Minibinder mutants against a nucleotidyltransferase family protein

The target was a nucleotidyltransferase family protein from Pseudomonadota.

Target sequence: MSSGCGHGRSLVRLLHADPVRWQALQAVRSLQLEDGWIGAGFVRDAVWDHLHGQVVSLPFGDVDVVWFDHEHPGRAADRIHESMLTALMPQLRWSVKNQARMHRRNGDAAYLSVADAIARWPETATAVAVRLDAGGRVEIMAPWGLDDLFDLRLRPTPAFSGDKHPIYRQRVAAKAWLQRYPGLHVE

Starting binder: SEEEADNAAEQAMTDEEIEAALREAYKRLAAKNPDNPSLAPENLDRHVARGKARFKEVVRAGGKDEPI

Computed backbone of the complex, before any changes:
């Protein structure tokens, strides 16, 4: 039985044991993106599938790759990176988004980094990302920690607890999370 | 706005410009991954065609990013 202090190790084990997700991490590392990570549903669903005893297969939705580069702010760079990742793993639905341009879309002040952008994502369980470092070790970015994720808790981040809270509610209503993951506690 | 200018610039790329950008990117990726069979030279045209189709799919959607 893992404790809260063991959640990082549990996530690392899940990623190592999942050949498709492990290959995705290697593919993204090979692009050498500035401040590049895979996050959101890629991480969240791996944990929630595991906690519900589901046999791991392909990620259900987009594989969300994020990076941060002021020198290539346009969408064309994102499209090119998506095409590279598709050449490496065509079975995944890649989404690449340079966080240096996403603040306008998200109605936020300009972000300082991927960590800054992720901290403003809608749910604490979604506000997580992973990458491989130069030594091939898993790095975890979780500005709000991993406890909500591993405790099956759907909560908005602070950015979605005020004016954006209706967007959080709409996401919970529109996603099929509760059908797939009946153990979730929605707040 | 900067977002409108970015959308317009992407939407203005010709097929030739898209293909050239993709070919250059795939060649650089293959150079970094010389033993990867998916990136062998005989696969280049297929990858470029797939990438261009992805470009056109996004442009057809009006250049809108999905939220975060």
């Amino acid at each position: 039985m893992s404790s809260g202090c063991g959640h990082g190790r549990s996530l690392v084990r899940l990623l190592h044991a999942d050949p498709v997700r492990w290959q995705a991490l290697q593919a993204v590392r090979s692009l050498q993106l500035e401040d590049g990570w895979i996050g959101a549903g890629f991480v969240r669903d791996a944990v929630w599938d595991h906690l519900h005893g589901q046999v791991v297969s392909l990620p259900f939705g987009d594989v969300d790759v994020v990076w941060f580069d002021h020198e290539h702010p346009g969408r064309a760079a994102d499209r090119i990176h998506e095409s590279m990742l598709t050449a490496l793993m065509p079975q995944l639905r890649w989404s690449v988004k340079n966080q240096a341009r996403m603040h306008r879309r998200n109605g936020d002040a300009a972000y300082l980094s991927v960590a800054d952008a992720i901290a403003r994502w809608p749910e604490t369980a979604t506000a997580v990302a992973v990458r491989l470092d130069a030594g091939g070790r898993v790095e975890i970015m979780a500005p709000w920690g991993l406890d909500d994720l591993f405790d099956l808790r759907l909560r908005p981040t602070p950015a979605f607890s005020g004016d954006k809270h209706p967007i959080y509610r709409q996401r919970v209503a529109a996603k099929a999370w509760l059908q797939r993951y009946p153990g979730l506690h929605v707040e | 706005s900067e977002e409108e200018a970015d959308n317009a610039a992407e939407q203005a790329m010709t097929d030739e410009e898209i293909e050239a950008a993709l070919r250059e990117a795939y060649k650089r990726l293959a150079a970094k991954n010389p033993d990867n069979p998916s990136l062998a030279p005989e696969n280049l045209d297929r990858h470029v065609a797939r990438g261009k189709a992805r470009f056109k799919e996004v442009v057809r959607a009006g250049g809108k990013d999905e939220p975060i």

All structures and changes in binding described here were predicted by computation, not measured.

1. The first mutant changed binder alanine 21 to valine, aspartate 65 to phenylalanine and proline 67 to alanine. Ala21 and Pro67 had only grazed the target, while Asp65 had formed salt bridges with target Arg75 and Arg101. Predicted affinity fell below that of the start, which remained the baseline. Val21 met target Ile80, but Phe65 found no stable partner, suggesting that this basic patch suited an acid better.

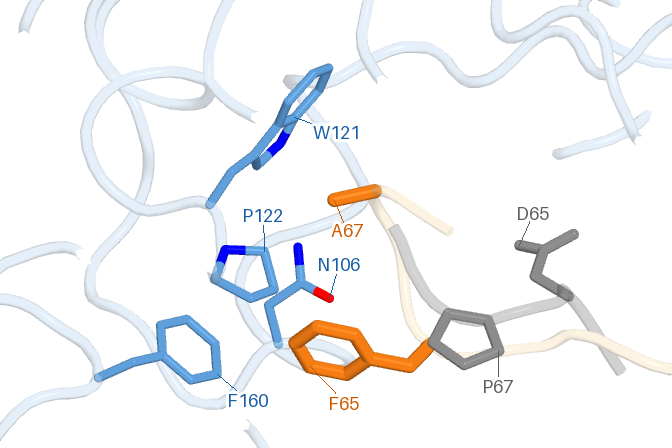
Aspartate 65 to phenylalanine and proline 67 to alanine, overlaid with old side chains gray, new ones orange and target Asn106, Trp121, Pro122 and Phe160 blue. In every panel, a dashed line is a polar contact in that particular model; the text follows the consensus of the predictions, so the two can differ.

2. The swaps were glutamate 10 to glutamine, leucine 22 to serine and glycine 51 to asparagine. Leu22 had rested on target Ile80; the others had made only glancing contact. The predicted interaction suffered badly. The mutant could not be placed reliably, so no contacts explained the result.

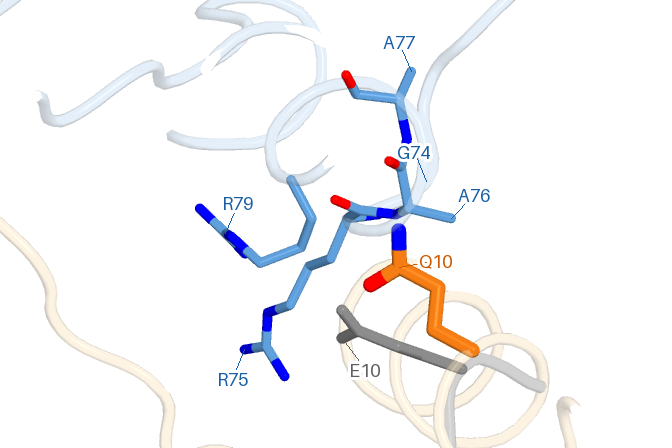
Glutamate 10 to glutamine, laid onto the earlier pose, with target Arg75, Ala76 and Arg79.

3. This mutant changed glutamate 3 to aspartate and asparagine 7 to glutamine. Both had engaged target Arg75, by a salt bridge and a hydrogen bond respectively. The pair probably made no difference to modelled binding and was not kept. Gln7 lost the hydrogen bond, but Asp3 retained the bridge and binder Asp6 added another, perhaps compensating.

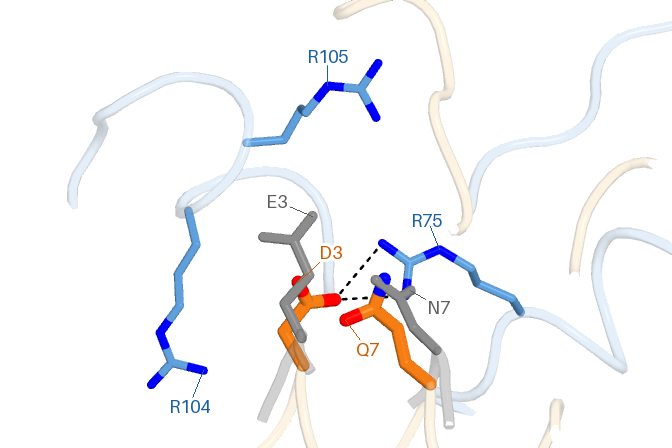
Glutamate 3 to aspartate and asparagine 7 to glutamine, with target Arg75, Arg104 and Arg105.

4. Next came glutamate 2 to aspartate and tyrosine 26 to leucine. Glu2 had paired with target Arg104; Tyr26 had hydrogen-bonded to the target's Ser83 backbone and lain against Met84 and Ala87. In this binder, the swaps improved predicted binding, setting a new baseline. Asp2 kept its salt bridge, Leu26 only brushed the target, and binder Glu66 gained a bridge to target Arg171. With other bridges lost, the contacts offered no clear explanation.

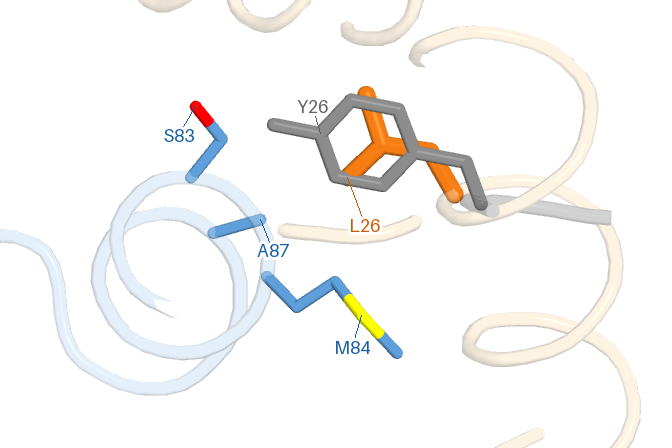
Tyrosine 26 to leucine, with target Ser83, Met84 and Ala87.

5. The swaps were aspartate 6 to glutamate and leucine 39 to valine. Asp6 had grazed target Arg101, and Leu39 had sat against target Ala87. Predicted affinity turned out about the same, and the baseline stood. In a shifted pose, Glu6 hydrogen-bonded to the target's Arg75 backbone and Val39 met target Leu88. Both swaps conserved side-chain character, which may explain the tolerance.

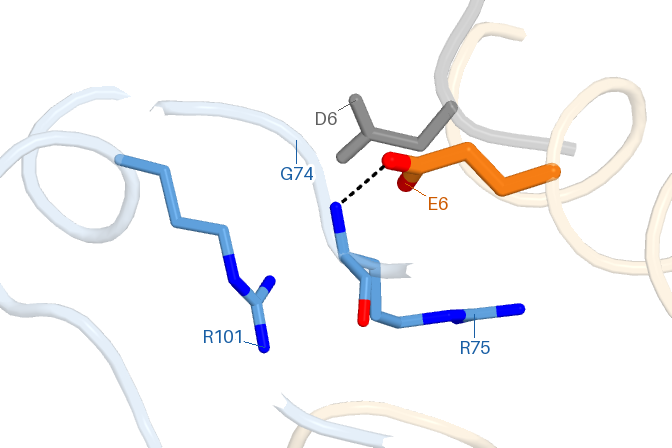
Aspartate 6 to glutamate, with target Gly74, Arg75 and Arg101.

6. This mutant changed asparagine 7 to tyrosine and glutamate 10 to tyrosine. Asn7 had lacked a stable partner in this baseline; Glu10 had touched target Arg75 and salt-bridged target Arg79. The predicted consequence for complex formation was a gain, and the mutant became the baseline. Both rings lay against target Arg75, with Tyr10 also covering target Ala76 and Arg79. The added packing plausibly outweighed the lost charge pair.

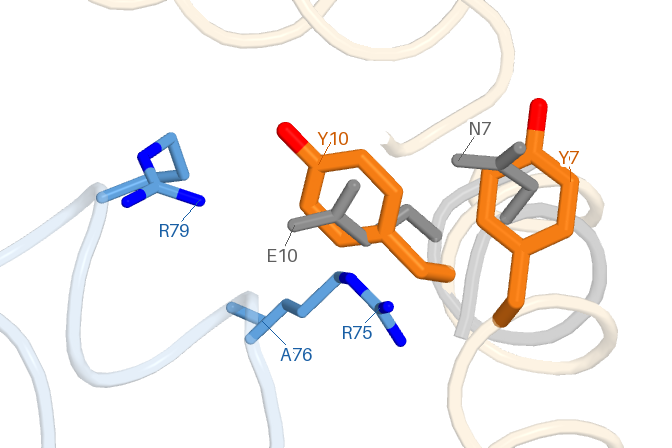
Asparagine 7 and glutamate 10 to tyrosine, with target Arg75, Ala76 and Arg79.

7. Histidine 47 to valine was paired with valine 58 to glutamine. The old residues had rested on target Ala87 and Arg79, respectively. Predicted affinity dropped far below the baseline, and neither swap was kept. Both contacts survived, leaving the loss largely unexplained, although binder Arg54 now approached target Arg93, a possible repulsion.

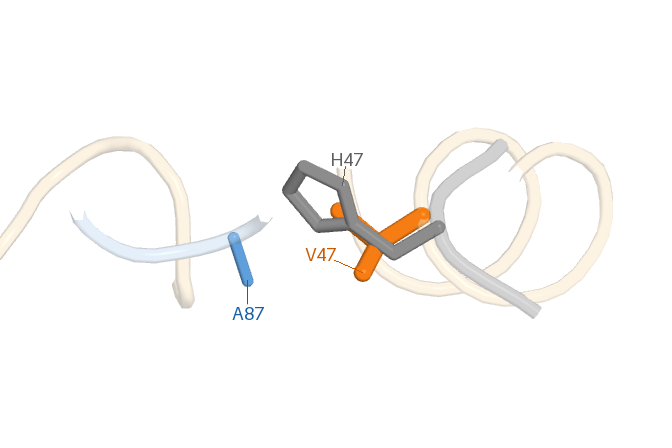
Histidine 47 to valine, with target Ala87.

8. The swaps were leucine 26 to methionine and histidine 47 to phenylalanine. Leu26 had skimmed target Ser83, Met84 and Ala87, and His47 had leaned on that alanine. The modelled interaction suffered heavily, so the baseline stayed. Met26 reached target Met84 and Phe47 covered target Ala87 and Leu88, but binder Ser38 lost its hydrogen bond to the target. The larger side chains may have unsettled their neighbours.

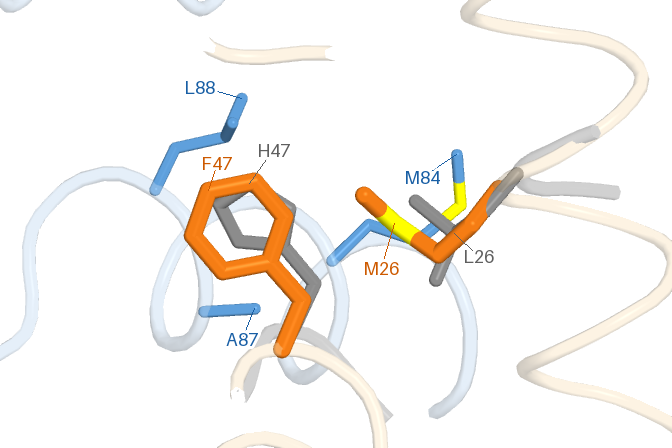
Leucine 26 to methionine and histidine 47 to phenylalanine, overlaid, with target Met84, Ala87 and Leu88.

9. Next came aspartate 6 to tyrosine and leucine 39 to serine. Asp6 had held target Arg75 by a salt bridge and a hydrogen bond; Leu39 had touched target Ala87. The pair was predicted to impair binding severely and was dropped. Tyr6 only grazed target Ala76 and Ser39 had no lasting contact, so losing either the charge or the nonpolar packing could have been responsible.

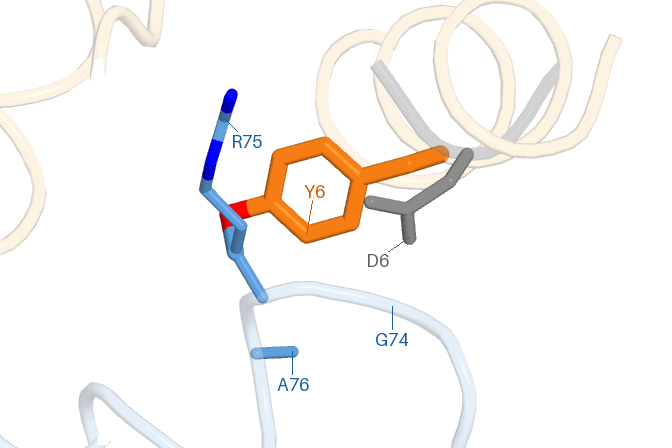
Aspartate 6 to tyrosine, with target Gly74, Arg75 and Ala76.

10. This mutant changed arginine 54 to tyrosine and glutamate 66 to isoleucine. Arg54 had salt-bridged target Glu82 while lying near target Arg79; the Glu66 backbone had hydrogen-bonded to target Lys97. Introduced together, the swaps greatly impaired predicted binding and were discarded. Ile66 kept the backbone bond and Tyr54 hydrogen-bonded to target Glu82. However, the pose moved and binder Glu3 lost its bridges to target Arg75 and Arg105, which may have contributed.

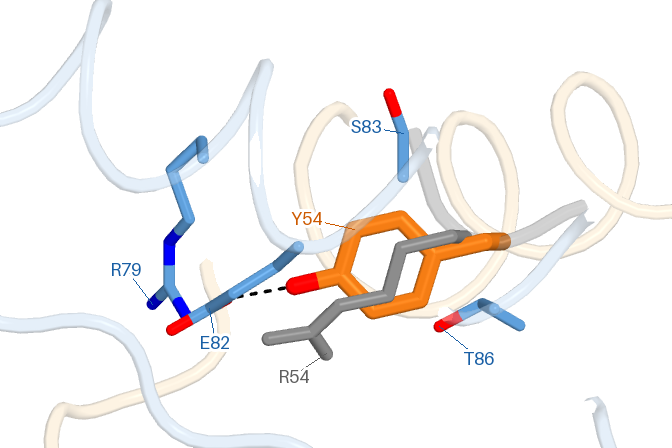
Arginine 54 to tyrosine, overlaid, with target Arg79, Glu82, Ser83 and Thr86.

11. The swaps were leucine 39 to valine and glutamate 66 to aspartate, at positions that had contacted target Ala87 and Lys97, respectively. Computed affinity turned out essentially unchanged, and the baseline stood. Val39 touched target Ala87 and Leu88, while Asp66 exchanged the backbone bond for a salt bridge to target Arg171, apparently an even trade.

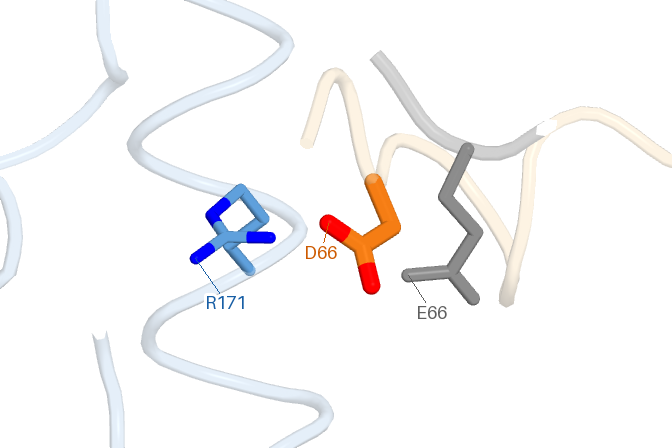
Glutamate 66 to aspartate, overlaid, with target Arg171.

12. Glutamate 66 to proline accompanied proline 67 to phenylalanine. Their backbones had hydrogen-bonded to target Lys97 and Asn106, respectively. For predicted complex formation this made little difference, and neither swap was kept. Phe67 retained its bond and nestled against target Pro122, Phe160 and Ile167, perhaps offsetting the bond that Pro66 lost.

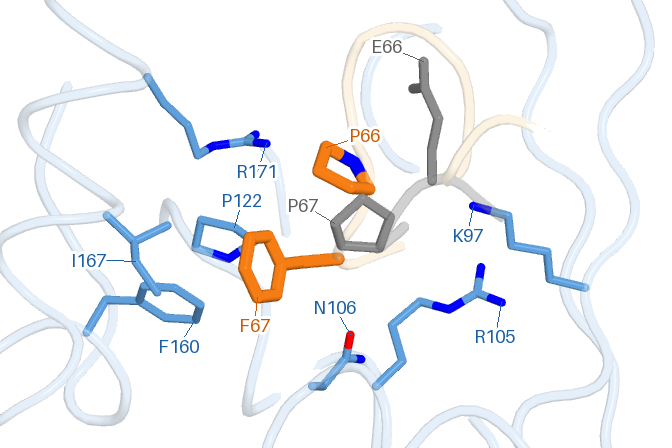
Glutamate 66 to proline and proline 67 to phenylalanine, with target Lys97, Asn106, Pro122 and Phe160.

13. This mutant changed asparagine 36 to tyrosine and arginine 50 to tyrosine. Asn36 had brushed target Leu88, and Arg50 had lain against target Thr86. Predicted affinity diminished sharply, leaving the baseline in place. Tyr36 settled on the leucine, but Tyr50 nearly lost the threonine. Binder Arg54 again neared target Arg93, though these changes did not clearly explain so large a drop.

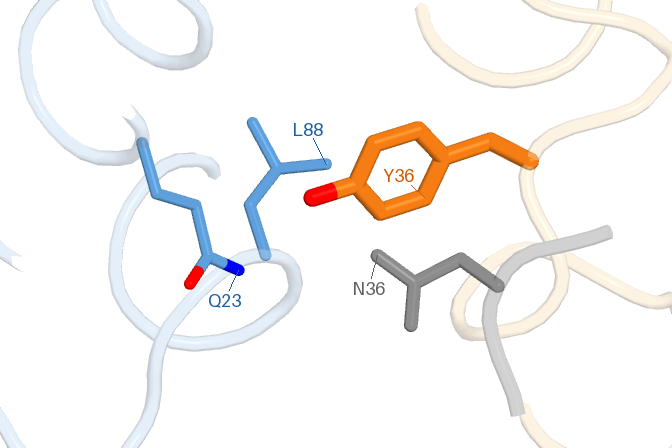
Asparagine 36 to tyrosine, with target Gln23 and Leu88.

14. The swaps were tyrosine 7 to lysine, phenylalanine 55 to isoleucine and valine 58 to methionine. On the target, the tyrosine had touched Arg75, the phenylalanine Ala76, Arg79 and Ile80, and the valine Arg79. The predicted interaction suffered greatly, and the mutant was dropped. Met58 reached both arginines, but Lys7 and Ile55 made little or no contact. Lost aromatic packing at 55, or a positive charge near the arginines, may have been costly.

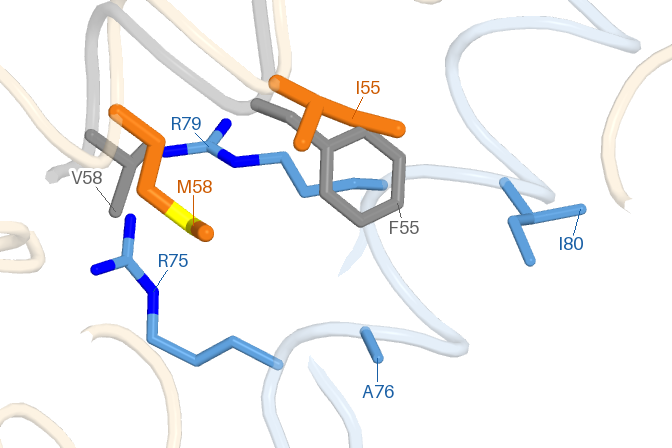
Phenylalanine 55 to isoleucine and valine 58 to methionine, with target Arg75, Ala76, Arg79 and Ile80.

15. Next came tyrosine 10 to methionine, phenylalanine 55 to tryptophan and glycine 63 to glutamine. Both rings had covered the patch around target Ala76 and Arg79; the Gly63 backbone had hydrogen-bonded to target Arg75 and Arg105. The swaps probably left modelled binding unchanged and were not kept. Gln63 lost those bonds, but Met10 and Trp55 retained their predecessors' partners, suggesting that other large hydrophobic residues could serve.

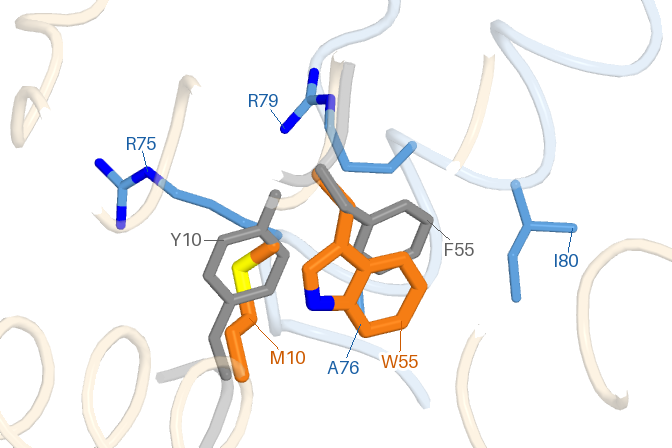
Tyrosine 10 to methionine and phenylalanine 55 to tryptophan, with target Arg75, Ala76, Arg79 and Ile80.

16. This mutant changed tyrosine 7 to asparagine, tyrosine 10 to leucine and histidine 47 to asparagine. Both tyrosines had touched target Arg75, Tyr10 also target Ala76 and Arg79, and His47 target Ala87. Introduced into the baseline, the swaps improved predicted binding and were kept. Asn7 only grazed target Arg75, Leu10 held target Arg75 and Ala76, and Asn47 stayed on target Ala87. Binder Leu22 and Leu26 gained packing against target Ser83 and Met84, so the helices may have seated better, though no single swap could be credited.

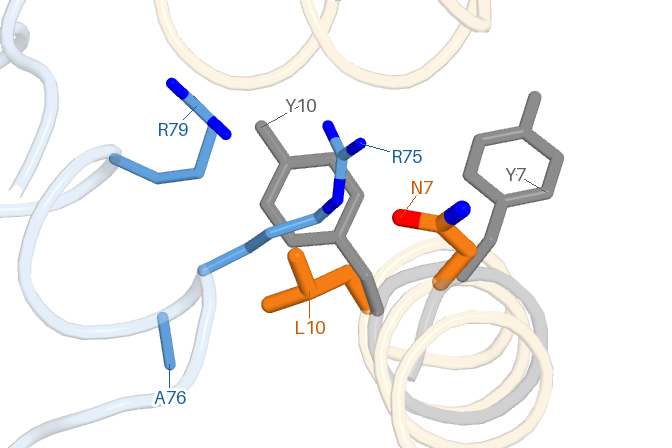
Tyrosine 7 to asparagine and tyrosine 10 to leucine, overlaid, with target Arg75, Ala76 and Arg79.

Mutant 16 was the best overall, with predicted binding far better than the start. It carried Asp2, Leu10, Leu26 and Asn47, with position 7 back at asparagine.

Final binder: SDEEADNAALQAMTDEEIEAALREALKRLAAKNPDNPSLAPENLDRNVARGKARFKEVVRAGGKDEPI

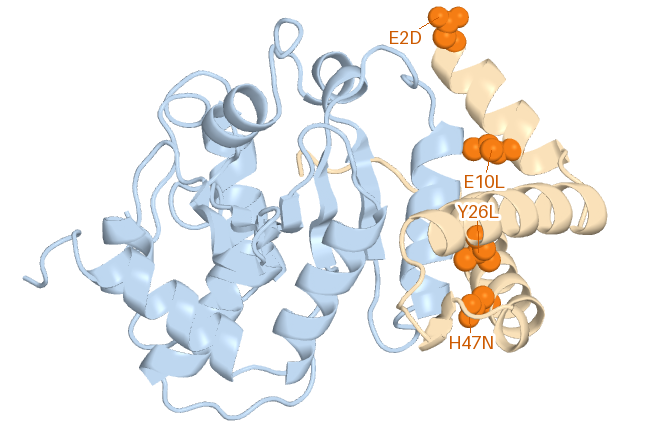
The final complex, with the target pale blue, the binder pale orange and side chains that differ from the start as orange spheres.

The predictions favored acids at binder positions 3, 6 and 65, facing the target's basic patch of Arg75, Arg101 and Arg105. Along the target helix from Arg75 to Leu88, they favored a sizeable hydrophobic residue at binder position 10, leucines at 22 and 26, leucine or valine at 39, and an aromatic ring at 55. They also favored asparagine or histidine at 47, and keeping binder Arg50, Arg54 and Val58. They disfavored designs with aromatics at 6, 50, 54 or 65, serine at 22 or 39, lysine at 7, or valine or phenylalanine at 47. Because the swaps always came in groups, each of these preferences remained an inference.